# Substitutions in a nanobody directed at an SCP2 domain-containing protein

The target is an SCP2 domain-containing protein from Pseudonocardiaceae.

Target sequence: MEFMSQEHVEAMNELLTGSEEVSVAARKLPREYVLGYELTDGPADGATVHWQLRFGTGGTTFALTAVPDADVLLRGDWRVALTAMARNRRSEEQVDDGLVADGDMESLMAAVGEQFAVARKVATLETTFPV

Starting nanobody, numbered sequentially along the chain: DVQLVESGGGLVQPGGSLRLSCAASESIVSRYSMAWYRQGPGEQRELVAVINVFGELNYADSVKGRFTISRDNAKNMVYLLMSNLRPEDTAVYYCNRNGGTPWGQGTQVTVSS

The two are predicted to dock like this:
């Protein structure tokens, strides 16, 4: 499946919803937190690509929708960001991801670092990168 | 344009420790992935350590367990704590946002008895 396709997001959310580890971590949160991505110059005729990670008190979910009021919004060029993500996934030499954080990333990661780590572990799936 | 200034290098015996510092001219340390690189004599510049925007740490295999990258967002500083230094760690060390430019002058680390 293609990375961050509808199929990929649905598969990840199924794994997250079924995970006790995700649920246990989520219950520690005092509130919901949202991390958004805004990736410009996307593959559909340059359209901006949006996705989000929502760290709720009941669990963590992905969505392919814009969230302009996220706790942190990561912005960058779609191709640069996905190239860096693909290299990290393959344990290759890292390249500049081009991402710039808008919002207090330090506070967000202090709040949801555990939930983010658990979600990444649980929702790891084999994907192809469209770069 | 952002300037990055490395400091804290020097001459140290094998097994010694050094703490490198990287001062940024602007508030970028919290907003970008930050990295340390090194370049030994006649060698290509290589990645040593990364702290990404999420605060996740990655290290080259050659330095795992000996080097620690950290940052202080309030002071716009990135650090590299180097312990149990070996002669092969001799290099000019550079701080940069991961893959970005321009490069600073670097700080020389020499590990020799």
């Amino acid at each position: 499946m293609e990375f961050m396709s509808q199929e990929h997001v649905e598969a990840m959310n199924e794994l997250l919803t079924g995970s006790e580890e995700v649920s246990v971590a989520a219950r520690k949160l005092p509130r919901e937190y949202v991390l958004g991505y805004e990736l410009t110059d996307g593959p559909a005729d340059g359209a901006t690509v949006h996705w989000q990670l929502r760290f709720g008190t009941g669990g963590t979910t992905f969505a392919l929708t814009a969230v302009p009021d996220a706790d942190v919004l990561l912005r960058g060029d779609w191709r640069v960001a996905l190239t860096a993500m693909a290299r990290n996934r393959r344990s290759e030499e890292q390249v500049d991801d081009g991402l710039v954080a808008d919002g207090d990333m330090e506070s967000l990661m202090a709040a949801v670092g555990e939930q983010f780590a658990v979600a990444r572990k649980v929702a790891t799936l084999e994907t192809t990168f469209p770069v | 344009d952002v300037q990055l200034v490395e400091s804290g290098g020097g001459l140290v015996q094998p097994g010694g420790s050094l703490r490198l510092s990287c001062a940024a001219s602007e508030s970028i340390v919290s907003r970008y992935s930050m990295a340390w690189y090194r370049q030994g004599p006649g060698e290509q510049r290589e990645l040593v350590a990364v702290i990404n925007v999420f605060g996740e740490l990655n290290y080259a295999d050659s330095v795992k367990g000996r080097f620690t990258i950290s940052r202080d967002n309030a002071k716009n500083m990135v650090y590299l704590l180097m312990s149990n230094l070996r002669p092969e760690d001799t290099a000019v060390y550079y701080c940069n946002r991961n893959g970005g430019t321009p490069w600073g002058q670097g700080t020389q680390v020499t590990v020799s008895s």

All structures and binding outcomes here are computed predictions, not measurements.

## R31L/F54M

In the binder's CDR1, Arg31 rests against target Val100 and hydrogen-bonds to the backbone of target Ala101. In CDR2, Phe54 sits among target Leu35, Leu74, Met105, Met109 and Phe116. With R31L/F54M introduced, predicted affinity falls sharply.

The mutant has no reliable modelled placement. Flexible methionine may fill the hydrophobic patch less well than a ring, though either substitution could be responsible. The starting design is kept.

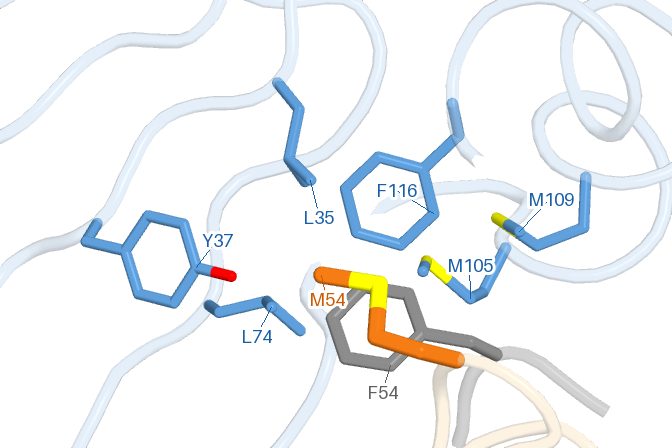
F54M, with the old side chain gray, the new one orange, and target Leu35, Tyr37, Leu74, Met105, Met109 and Phe116 blue. In every panel, a dashed line is a polar contact in that particular model; the text follows the consensus of the predictions, so the two can differ.

## Y32N/E56W

Binder Tyr32 lies against target Val100, and binder Glu56 forms a salt bridge with target Arg120. The thing to know about Y32N/E56W is that it strengthens the predicted interaction.

Asn32 only grazes target Leu99 and Val100, while Trp56 lies against the target's helical residues Phe116 and Arg120. Binder Asn98 also gains contacts with target Asp96 and Gly98. The broad indole plausibly more than repays the lost salt bridge, although its effect is not isolated. Both substitutions are carried forward.

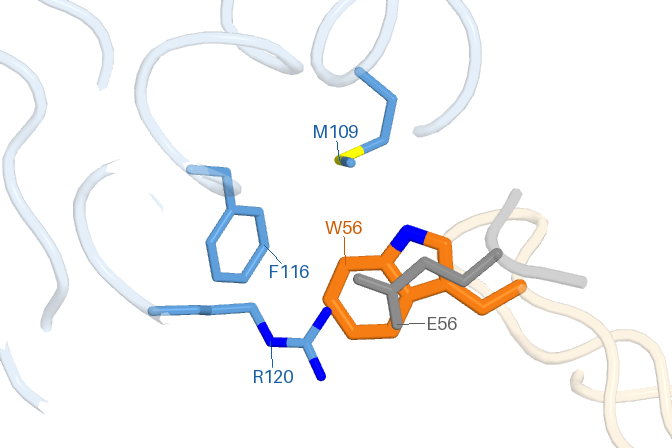
E56W beside target Met109, Phe116 and Arg120.

## S33V/F54D

Binder Ser33 hydrogen-bonds to target Asp97, while Phe54 occupies the hydrophobic patch. Introduced into this binder, S33V/F54D is a major setback for predicted binding.

No dependable complex emerges. Valine lacks serine's hydroxyl, and burying aspartate among nonpolar side chains is probably costly. Neither is kept.

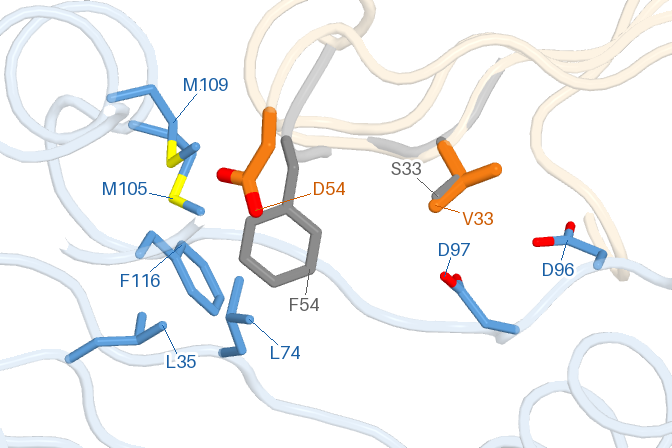
S33V/F54D laid onto the earlier design's pose, with target Leu35, Leu74, Asp96, Asp97, Met105, Met109 and Phe116.

## N32H/N58S

Binder Asn32 skims target Leu99 and Val100, and Asn58 in CDR2 touches target Gln94. When N32H/N58S is applied, binding is expected to strengthen.

His32 settles against target Val100. Ser58 keeps the contact with target Gln94 and adds a hydrogen bond to its backbone. Binder Val50 now reaches that glutamine too, while binder Asn98 leaves target Gly98. The restored ring, the new hydrogen bond or both may explain the gain. This mutant becomes the best design so far.

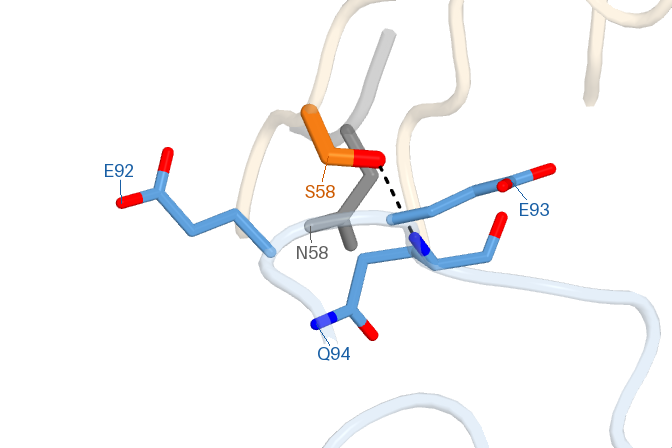
N58S beside target Glu92, Glu93 and Gln94.

## N98D

In the binder's CDR3, Asn98 lies against target Asp96. Introduced into the binder, N98D gives a predicted affinity that is severely compromised.

Asp98 keeps the contact but brings two negative charges together. Since the side chain's shape hardly changes, repulsion is the likely cause. Asn98 stays.

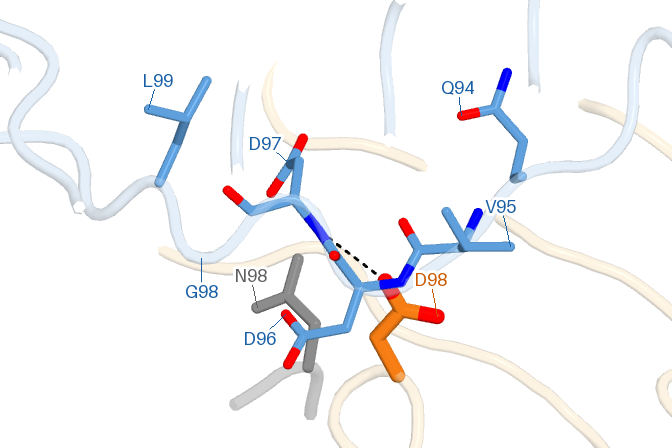
N98D beside target residues Gln94 through Leu99.

## R31S/H32Y

Binder Arg31 bonds to the backbone of target Ala101 through both its main chain and its side chain, and binder His32 touches target Val100. With R31S/H32Y introduced, computed affinity drops steeply.

Ser31 retains only the main-chain bond, while Tyr32 still meets target Val100. Losing arginine's side-chain bond may matter, but the bulkier tyrosine could also contribute. The pair is discarded.

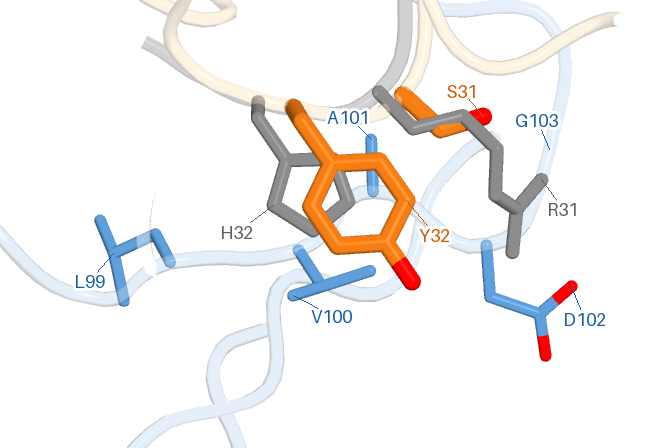
R31S/H32Y beside target residues Leu99 through Gly103.

## W56I/G99I

Binder Trp56 now covers target Met109, Phe116 and Arg120, while binder Gly99 brushes target Asp96. The point about W56I/G99I is that it weakens the modelled interaction.

Ile56 scarcely reaches target Arg120, and Ile99 finds no lasting partner. Binder Asn73 gains contact with target Glu106, but binder Val50 loses target Gln94. Isoleucine is probably too small to replace the indole, though removing glycine may also strain CDR3. Neither substitution is retained.

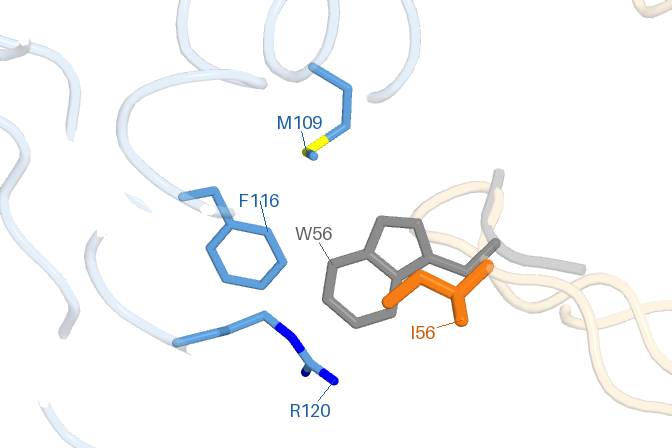
W56I beside target Met109, Phe116 and Arg120.

## S33G/W56T

Binder Ser33 bonds to target Asp97, and Trp56 spans target Met109, Phe116 and Arg120. In this binder, S33G/W56T is a large setback for computed binding.

Gly33 merely grazes target Leu99, Thr56 makes no consistent contact, and binder Phe54 loses target Met109. Shrinking both side chains seems to sacrifice a polar anchor and hydrophobic coverage together. The best design so far stands.

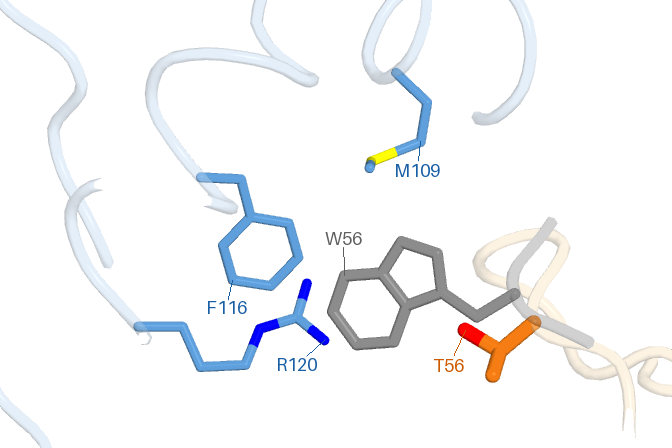
W56T beside target Met109, Phe116 and Arg120.

## R31M/W56D

Binder Arg31 holds the backbone of target Ala101, while Trp56 rests on target Met109, Phe116 and Arg120. When R31M/W56D is applied, binding is predicted to weaken greatly.

Met31 keeps only the main-chain bond. Asp56 forms a salt bridge with target Arg120, and binder Asn73 meets target Glu106, but these apparently cannot offset the losses. As with Glu56, charge pairing seems a poor substitute for broad packing, although position 31 complicates the comparison. The mutant is set aside.

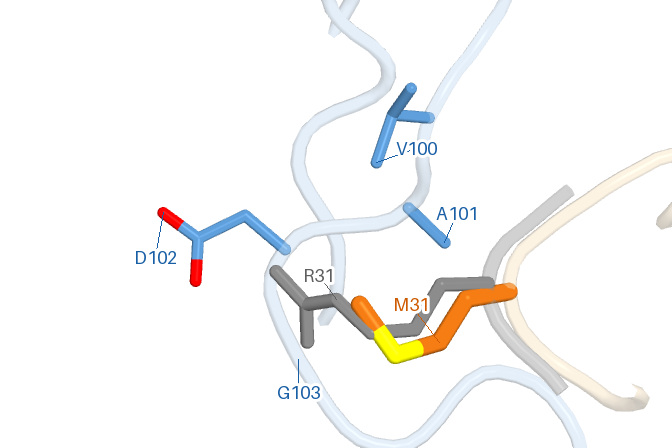
R31M beside target Val100, Ala101, Asp102 and Gly103.

## V53Q/F54L

Binder Val53 lightly touches target Leu74, Leu99 and Met105, next to the patch that Phe54 fills. Introducing V53Q/F54L gives a modelled affinity that is much reduced.

The binder's position becomes uncertain. Leucine may lack the necessary flat surface, or polar glutamine may suit the nonpolar surroundings poorly. Both are dropped.

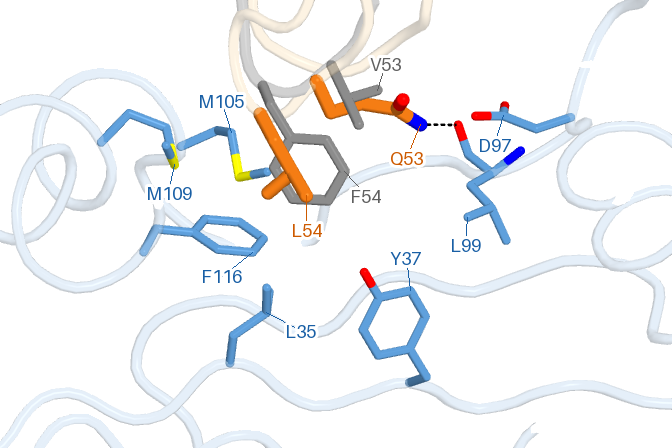
V53Q/F54L with target Leu35, Tyr37, Asp97, Leu99, Met105, Met109 and Phe116.

## V50P

In the binder's CDR2, Val50 leans on target Gln94. With V50P introduced, predicted affinity falls.

Pro50 touches the same residue, and binder Asn73 gains contact with target Glu106, so the contacts do not explain the decline. Proline may disturb the binder's own backbone. Val50 is kept.

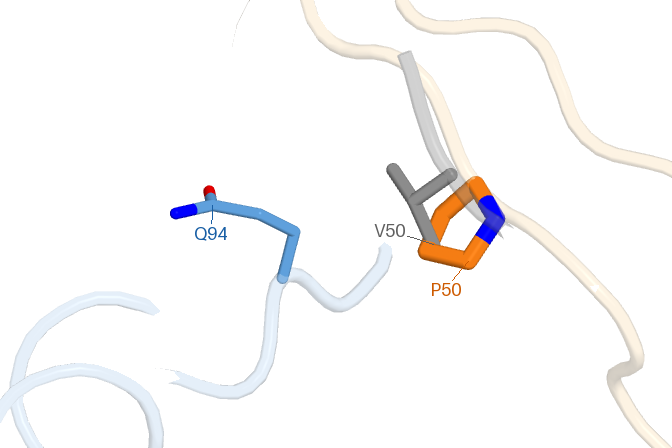
V50P beside target Gln94.

## N98W

Binder Asn98 sits against Asp96 in a target loop. The thing to know about N98W is that it strengthens the computed interaction.

Trp98 extends across target Gln94, Val95 and Asp96. Binder Val50 and Ser58 stop packing against target Gln94, and binder Phe54 loses target Leu35. Wider coverage of the loop by an uncharged ring probably outweighs those losses. N98W joins the best design so far.

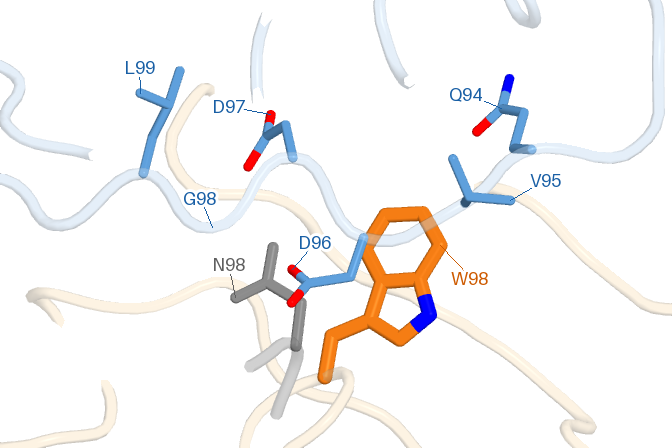
N98W beside target residues Gln94 through Leu99.

## R31K/W56L

Binder Arg31 engages target Val100 and Ala101, and Trp56 covers target Met109, Phe116 and Arg120. Introduced here, R31K/W56L is a setback for predicted binding.

Lys31 preserves the charge but holds only the main-chain bond. Leu56 has no stable partner, and binder Phe54 loses target Met109. Matching charge or hydrophobicity is seemingly insufficient without the original shape and reach, though the two effects cannot be separated. Neither substitution is adopted.

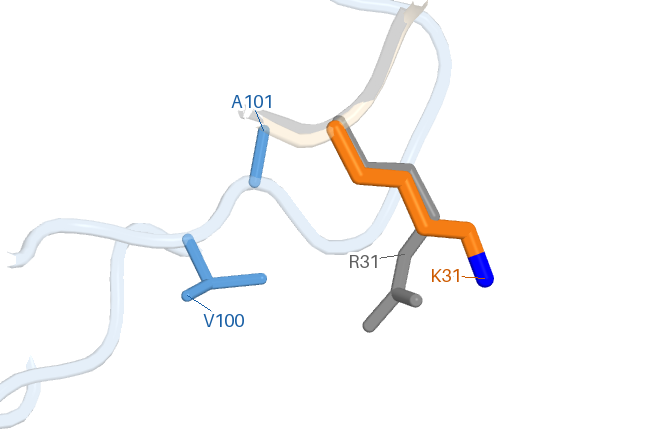
R31K beside target Val100 and Ala101.

## H32Y/W98N

Binder His32 contacts target Val100, and Trp98 lies along target Gln94, Val95 and Asp96. When H32Y/W98N restores the starting residues, binding is expected to weaken.

Tyr32 still touches target Val100, while Asn98 meets target Asp96 and bonds to the backbone of target Val95. Binder Ser33, Val50 and Phe54 regain target Asp97, Gln94 and Leu35, respectively. The decline despite these gains fits a benefit from Trp98, though tyrosine may share responsibility. His32 and Trp98 remain.

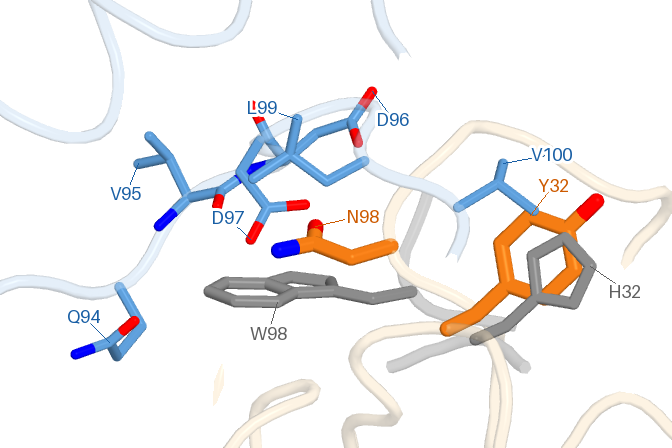
H32Y/W98N with target Gln94, Val95, Asp96, Asp97, Leu99 and Val100.

## F54S

Binder Phe54 nestles among target Leu74, Met105, Met109 and Phe116. Introduced into the binder, F54S gives a predicted affinity that is drastically lower.

No trustworthy bound arrangement remains. This lone substitution isolates the importance of Phe54, and small, polar serine presumably leaves the hydrophobic patch unfilled. Phe54 is retained.

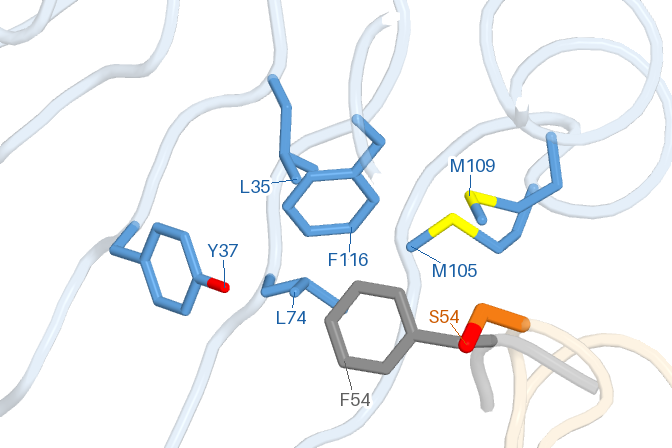
F54S laid onto the earlier design's pose, with target Leu35, Tyr37, Leu74, Met105, Met109 and Phe116.

## Y32H/E56W/N58S/N98W

The best design overall carries these four substitutions and is predicted to bind far better than the starting nanobody.

Final sequence: DVQLVESGGGLVQPGGSLRLSCAASESIVSRHSMAWYRQGPGEQRELVAVINVFGWLSYADSVKGRFTISRDNAKNMVYLLMSNLRPEDTAVYYCNRWGGTPWGQGTQVTVSS

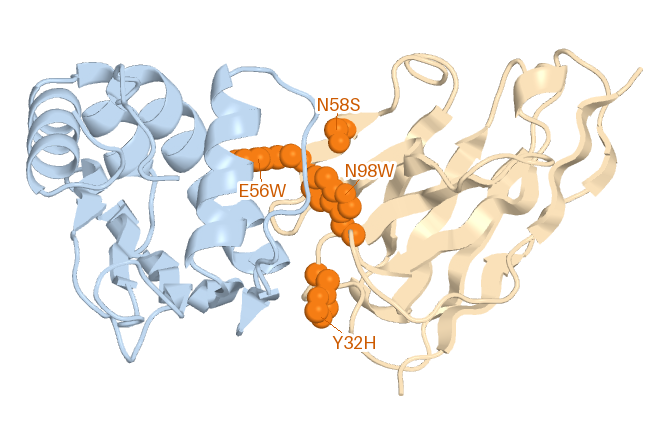
The whole final complex, with the target pale blue, the binder pale orange and side chains that differ from the start as orange spheres.

The predictions favor aromatic side chains at three binder positions: Phe54 in the patch formed by target Leu74, Met105, Met109 and Phe116; Trp56 across target Met109, Phe116 and Arg120; and Trp98 along the target loop from Gln94 to Asp96. Single substitutions support Phe54 and Trp98, whereas the case for Trp56 rests on paired ones.

Around this core, the models favor binder Arg31 for bonding to the backbone of target Ala101, and His32 against target Val100 together with a small, polar Ser58, although none is tested alone. Framework Asn73 adds a hydrogen bond to target Glu106. The predictions argue against a negative charge at binder position 98, proline at 50, shorter replacements for Arg31, and smaller or nonaromatic side chains at 54 and 56.